Reshaping an antibody against a Brevundimonas acyl carrier protein

The starting design is an antibody Fv whose heavy-chain and light-chain loops sit against a largely helical patch of an acyl carrier protein from an unclassified Brevundimonas. All structures here come from modelling, and the effects on binding are predicted from them rather than measured.

Target sequence: MERETIYSEIKEYLVSAFDVPRDLITPEADLVEQLNLDSIDAIDLMVQLKEITGRKIEPDEFRGIRTIDDVLNLAQKKHAQG

Starting design: VH: EVQLVESGGGLIQPGGSLRLSCVVSGFTSNPPSLSWIRQAPGKGLEWVSVITTTGTTLYADSVKGRFTISRDSSQNTLYLQMNSLRAEDTAVYYCARTRSYFDAWGQGTLVTVSS VL: DIQMTQSPSPLSASVGDRVTITCQASQDNGGDANWYQQKPGKAPKLLIHDTDKLQAGVPSRFSGSGSGTDFTFTISSLQPEDIATYYCQQFDFGTFTFGGGTKVEIK

In silico complex, binder last:
Amino acid sequence: MERETIYSEIKEYLVSAFDVPRDLITPEADLVEQLNLDSIDAIDLMVQLKEITGRKIEPDEFRGIRTIDDVLNLAQKKHAQG
Amino acid sequence: EVQLVESGGGLIQPGGSLRLSCVVSGFTSNPPSLSWIRQAPGKGLEWVSVITTTGTTLYADSVKGRFTISRDSSQNTLYLQMNSLRAEDTAVYYCARTRSYFDAWGQGTLVTVSS
Amino acid sequence: DIQMTQSPSPLSASVGDRVTITCQASQDNGGDANWYQQKPGKAPKLLIHDTDKLQAGVPSRFSGSGSGTDFTFTISSLQPEDIATYYCQQFDFGTFTFGGGTKVEIK
């Protein structure tokens, strides 16, 4: 799965599930400070990443994630394992 | 402003079942993540369960398999179905808006499990 | 699962005293601590979230600090209306854990 496809799916999810303004979603965007998400939203995002990659995301893997780019890097890593 | 009102508490025998409700108002677009938190008489706070904005549920180990958290299709009423109740489930049950913290709380509803 | 150990409990102090309550997590999960006040017969009230962020409408005499496993809650000058039980709490992805509480009394 291409990084751009993963990015598009994550963007669509953030808009639909969390009402994040589409124009705020950039690779550099900080999930907390710029997109106004919090740590409880990580639960839902990890479930969505499992849907996208087909592989479960462990809490330790998500602990250092701060930006959309970080999420994309994790998603690509998990997808390559499968 | 988010407001939460719990109901459904009462006296029940061990092994019985009870359903708590929490009516939530004041949110605008997405349903908030919501939790049940309980406090046994004279004791501290214990988180029980959460349902997230997208409907993902989590439970404390002490209630897994016995309690079910849910919300109705309108998303403004939260439920806690409590089965196989035990004396140690006796507590005031609060519902609360959930982030990584709990920033709005209801008044609580008392559940007493006693013979 | 994270355990949160709160001390002291109980705590007696005089009006005007600086009050310090500590909370120690059993593991460093990279998380913050949140602090609540509960008066008898009332629901808890959030005072501090994300370790050091004051909730709107909460007096500035309340503050929080810490990192790793060690977190501190401070009342800079105790007022009579601050008689309550105080709880710390963390979210450790999957569970929420409260400290055992610290009852603050006027001596």

Numbering runs sequentially along each chain. Heavy-chain T52, T54 and T56 hydrogen-bond to target D44, while heavy-chain R99 rests against target D38. Light-chain F91, F93 and F96 cover a surface that includes target I40, I43 and P59. Each design below adds swaps to the parent sequence, meaning the best one so far.

What happens with heavy-chain N30R and T53V, where N30 hydrogen-bonds to target D19 and T53 grazes target A17 and D44? The pair is predicted to improve binding and enters the parent sequence. R30 only brushes target A17, F18 and D19, and V53 sits much as threonine did. A positive charge may suit this acidic surface, but the contacts single out neither swap.

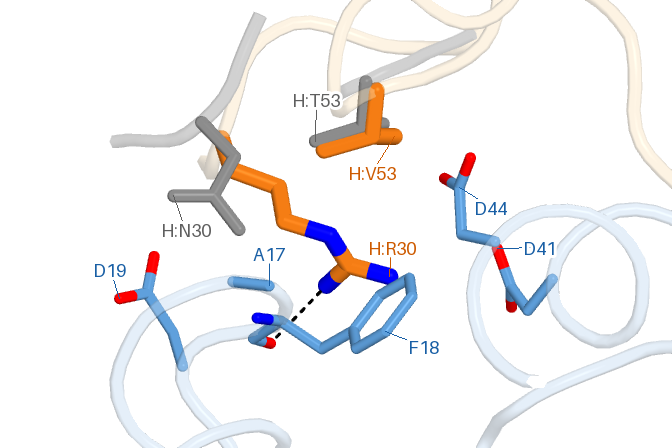
Heavy-chain N30R and T53V near target A17, F18, D19, D41 and D44, with old side chains gray, new ones orange and target residues blue. Dashes in these pictures mark polar contacts in a single prediction; the text goes by what most predictions agree on, which may be fewer bonds.

What about heavy-chain T57P with light-chain F91Y, when T57 has no lasting target contact and F91 lies against target S39, I40 and I43? This design is predicted to improve binding, and both swaps stay. Y91 keeps target S39 and I40 but leaves I43. Heavy-chain R30 gains a salt bridge to target D41, and heavy-chain V53 settles against target F18. These indirect gains may outweigh some lost packing.

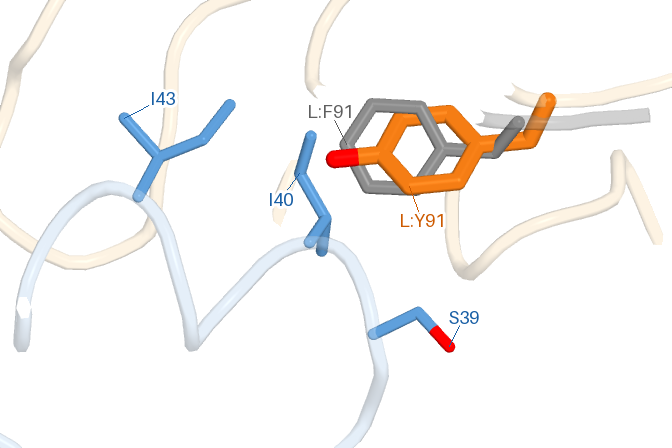
Light-chain F91Y beside target S39, I40 and I43.

Heavy-chain T56 hydrogen-bonds to target D44, so what does T56Y do? Predicted binding is essentially unchanged, and the parent sequence stands. The tyrosine lies against target I43 and V47, apparently trading a polar contact for nonpolar packing of similar worth.

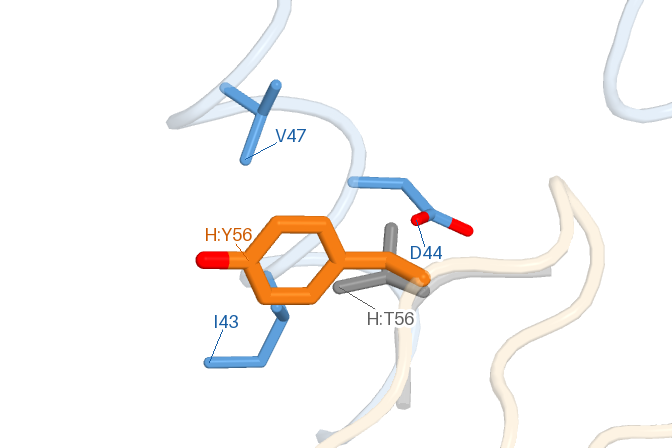
Heavy-chain T56Y with target I43, D44 and V47.

How does heavy-chain V53Y fare, given that the valine rests on target F18? It is predicted to impair binding and is set aside. The tyrosine only skims target A17 and D44, and heavy-chain T54 loses its backbone hydrogen bond to that aspartate. The ring is probably too bulky for this spot.

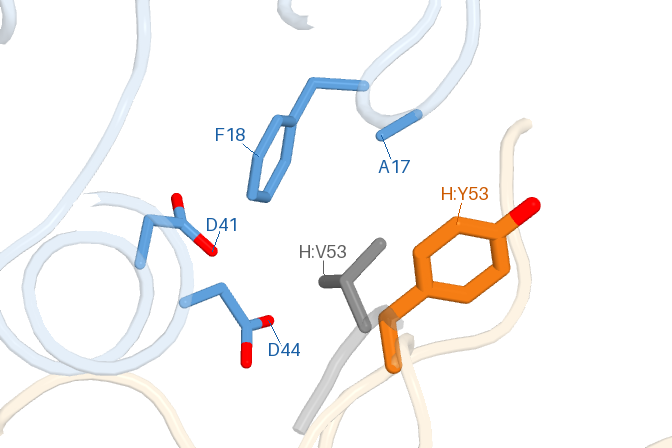
Heavy-chain V53Y among target A17, F18, D41 and D44.

What follows from light-chain D92T, at an aspartate that forms a salt bridge with target R63? The swap is predicted to impair binding, so D92 remains. Threonine makes no stable contact with the target, which suggests that the charge pair matters.

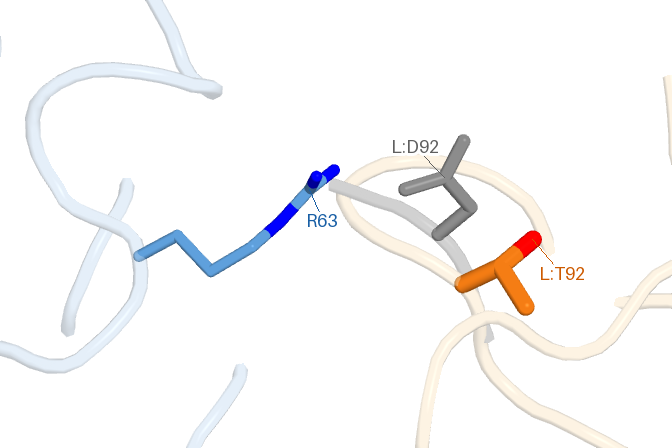
Light-chain D92T and target R63.

Heavy-chain T54 holds target D44 through side-chain and backbone hydrogen bonds, while light-chain G94 scarcely reaches target I43. What comes of T54R with G94Q? Together they are predicted to impair binding, and neither is kept. R54 meets target A17 but gives up the side-chain bond to D44. Q94 reaches target P59, while light-chain D92 loses its salt bridge. Either loss could be responsible.

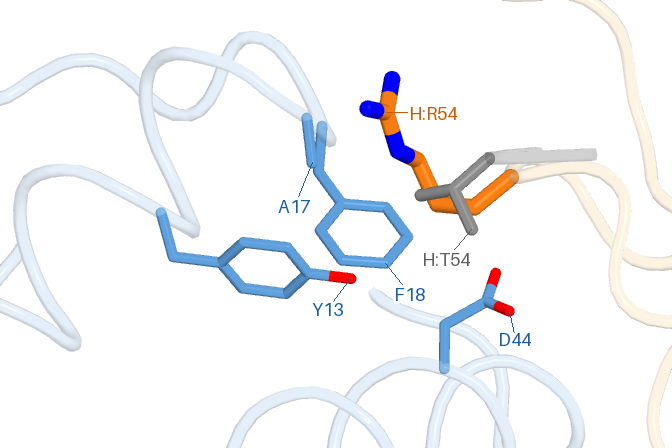
Heavy-chain T54R near target Y13, A17, F18 and D44.

Heavy-chain R30 now touches target F18, bonds to the N36 backbone and pairs with D41, and light-chain F96 leans on target I40. What do R30G and F96W do together? They are predicted to impair binding and are dropped. Glycine loses the arginine's contacts, whereas tryptophan still meets target I40. The missing arginine is the likelier cause, though neither swap is tested alone.

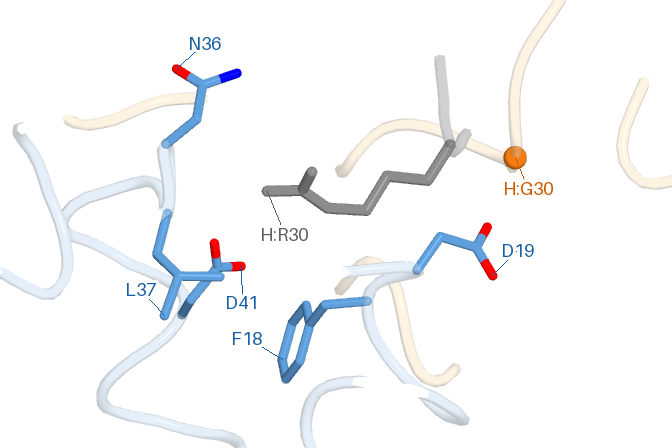
Heavy-chain R30G with target F18, D19, N36, L37 and D41.

How do heavy-chain S33V and T56K turn out, with S33 against target I40 and T56 bonded to target D44? The combination is predicted to impair binding, leaving the parent sequence as it is. V33 still touches target I40, and K56 exchanges the hydrogen bond for contact with target I43 and V47. Tyrosine makes that exchange without apparent cost, so the trouble may lie with lysine itself or with the branched valine.

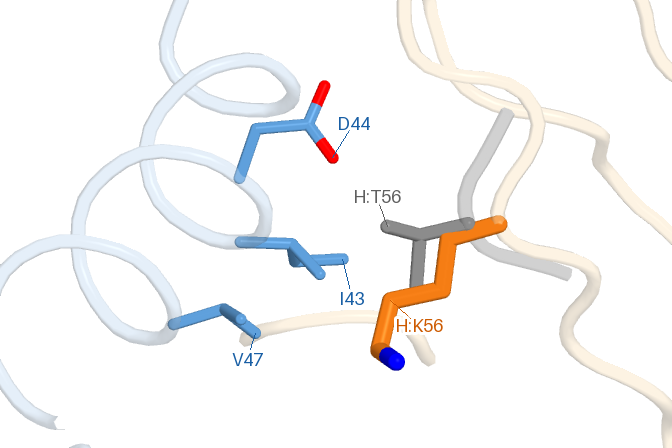
Heavy-chain T56K beside target I43, D44 and V47.

What is the effect of heavy-chain P32V, at a proline with no persistent target contact? It is predicted to improve binding and is carried forward. Valine also stays off the target, but its heavy-chain neighbors adjust. R30 leaves target F18 and adds a salt bridge to target D38, P31 meets target D19, and V53 gains a backbone hydrogen bond to target D44. Removing a rigid proline plausibly lets the loop settle differently.

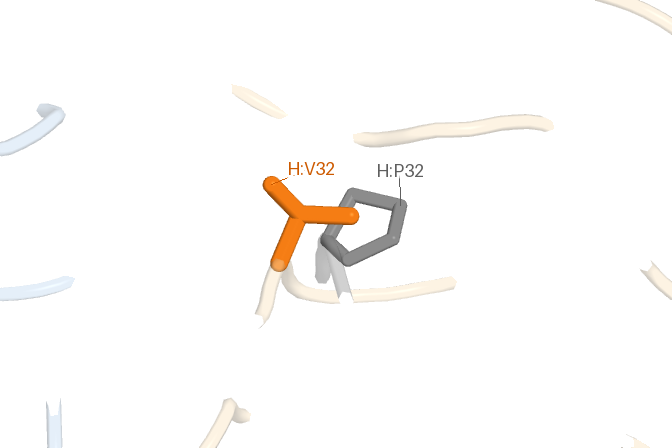
Heavy-chain P32V, with no target residue near enough to draw.

Heavy-chain T52 sits against target I43 and hydrogen-bonds to D44, and light-chain D92 pairs with target R63. Where do T52N and D92W lead? This design is predicted to impair binding severely and is discarded. N52 bonds to target D41 and D44 and shifts its packing to I40. W92 lies on target P59 and R63 without a salt bridge, and heavy-chain R30 loses its bridge to target D38. The lost charge pairs probably contribute, in keeping with D92T, but each swap's share is unknown.

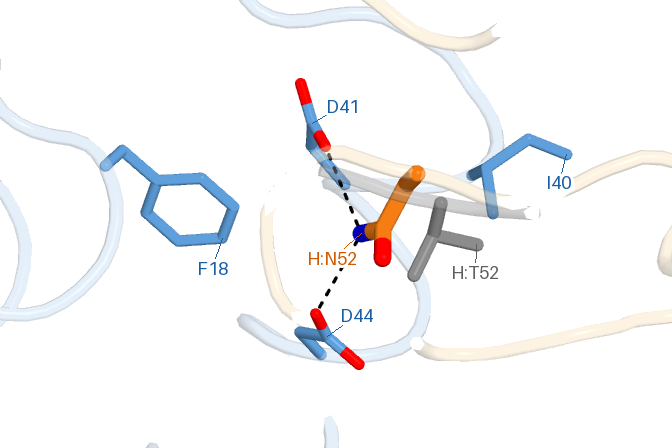
Heavy-chain T52N near target F18, I40, D41 and D44, with the old binder laid onto the new pose.

What does heavy-chain L34F bring, when the leucine has no steady hold on the target? The swap is predicted to improve binding and joins the parent sequence. Phenylalanine does not engage the target either, so the contacts leave the result unexplained. It may support the loop from within the antibody.

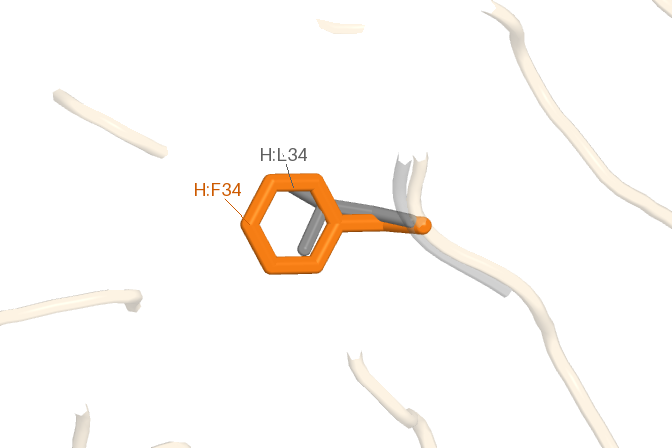
Heavy-chain L34F, with no target residue within drawing distance.

Heavy-chain V53 rests on target F18 and bonds through its backbone to target D44, so how does V53A compare? It is predicted to impair binding, and valine stays. Alanine still reaches target F18, but the backbone bond disappears and heavy-chain T54 parts from target Y13. The smaller side chain may seat the loop less snugly.

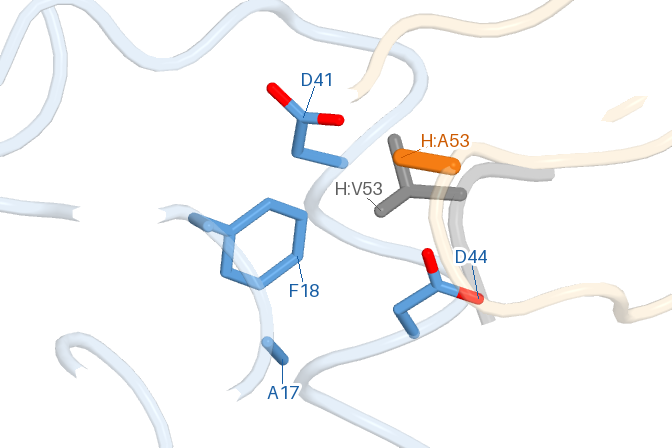
Heavy-chain V53A with target A17, F18, D41 and D44.

And heavy-chain V53T, which replaces that same valine with the original threonine? This too is predicted to impair binding and is not adopted. Threonine preserves the contacts with target F18 and D44, though heavy-chain T54 again loses target Y13. Because the two side chains are similar in shape, a polar hydroxyl probably suits this site less well than a methyl group.

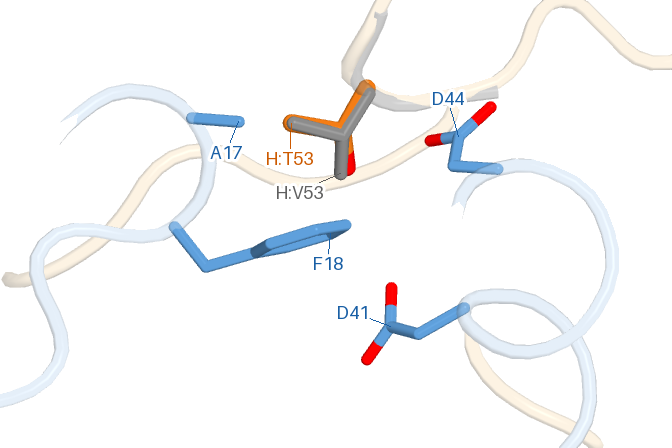
Heavy-chain V53T near target A17, F18, D41 and D44.

What results from heavy-chain S100R, at a serine that just grazes target S39? The swap is predicted to impair binding, so serine is retained. Yet the arginine forms a salt bridge and a backbone hydrogen bond with target D38, and these contacts do not explain the outcome. Crowding of like charges is possible, since heavy-chain R30 and R99 already engage that aspartate.

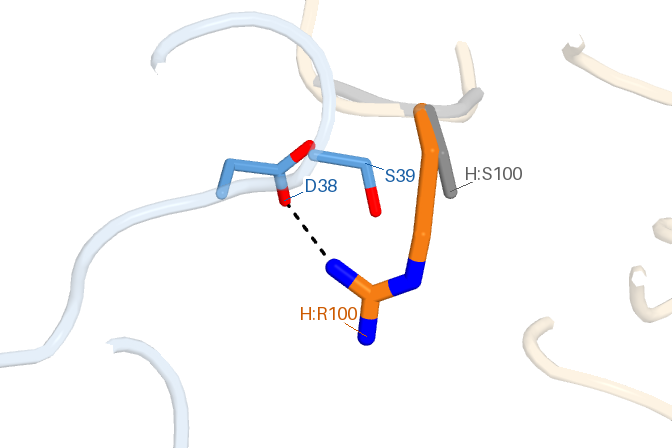
Heavy-chain S100R beside target D38 and S39.

How does heavy-chain R99H affect a site where arginine forms a salt bridge with target D38? It is predicted to leave binding about the same, and the parent sequence keeps R99. Histidine lies against the aspartate and hydrogen-bonds to it, which seems an adequate substitute.

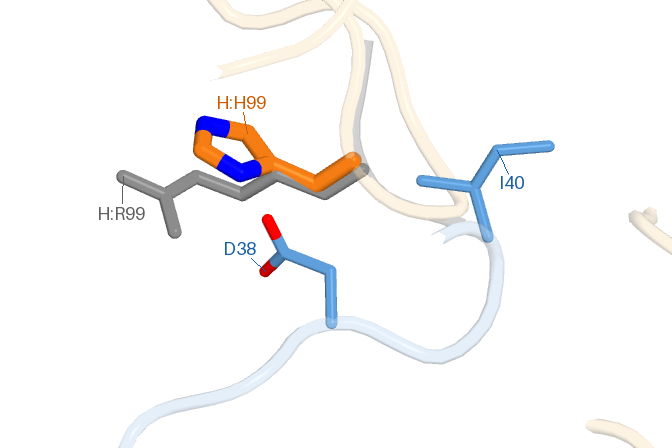
Heavy-chain R99H with target D38 and I40.

The best design overall carries heavy-chain N30R, P32V, L34F, T53V and T57P with light-chain F91Y. Together these are predicted to improve binding greatly over the start, and the interface is modelled with confidence.

Final design: VH: EVQLVESGGGLIQPGGSLRLSCVVSGFTSRPVSFSWIRQAPGKGLEWVSVITVTGTPLYADSVKGRFTISRDSSQNTLYLQMNSLRAEDTAVYYCARTRSYFDAWGQGTLVTVSS VL: DIQMTQSPSPLSASVGDRVTITCQASQDNGGDANWYQQKPGKAPKLLIHDTDKLQAGVPSRFSGSGSGTDFTFTISSLQPEDIATYYCQQYDFGTFTFGGGTKVEIK

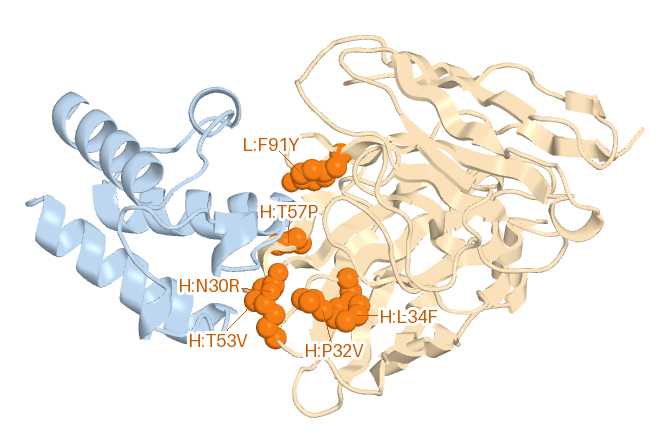
The whole final complex, with the target pale blue, the binder pale orange and side chains that differ from the start as orange spheres.

The predictions favor a binder that meets this target's aspartates with well-placed polar partners and covers the nonpolar residues beside them. On the heavy chain, that means arginine at 30 for target D38 and D41, threonines at 52 and 54 for target D44, and arginine or histidine at 99 for target D38. Heavy-chain position 53 favors a compact, nonpolar valine against target F18, while V32 and F34 appear to help indirectly. On the light chain, aromatic residues at 91, 93 and 96 cover target I40, M46, P59 and F62, and aspartate at 92 pairs with target R63. The predictions argue against removing that aspartate, against making heavy-chain position 53 bulkier, smaller or more polar, and against adding another arginine at heavy-chain position 100.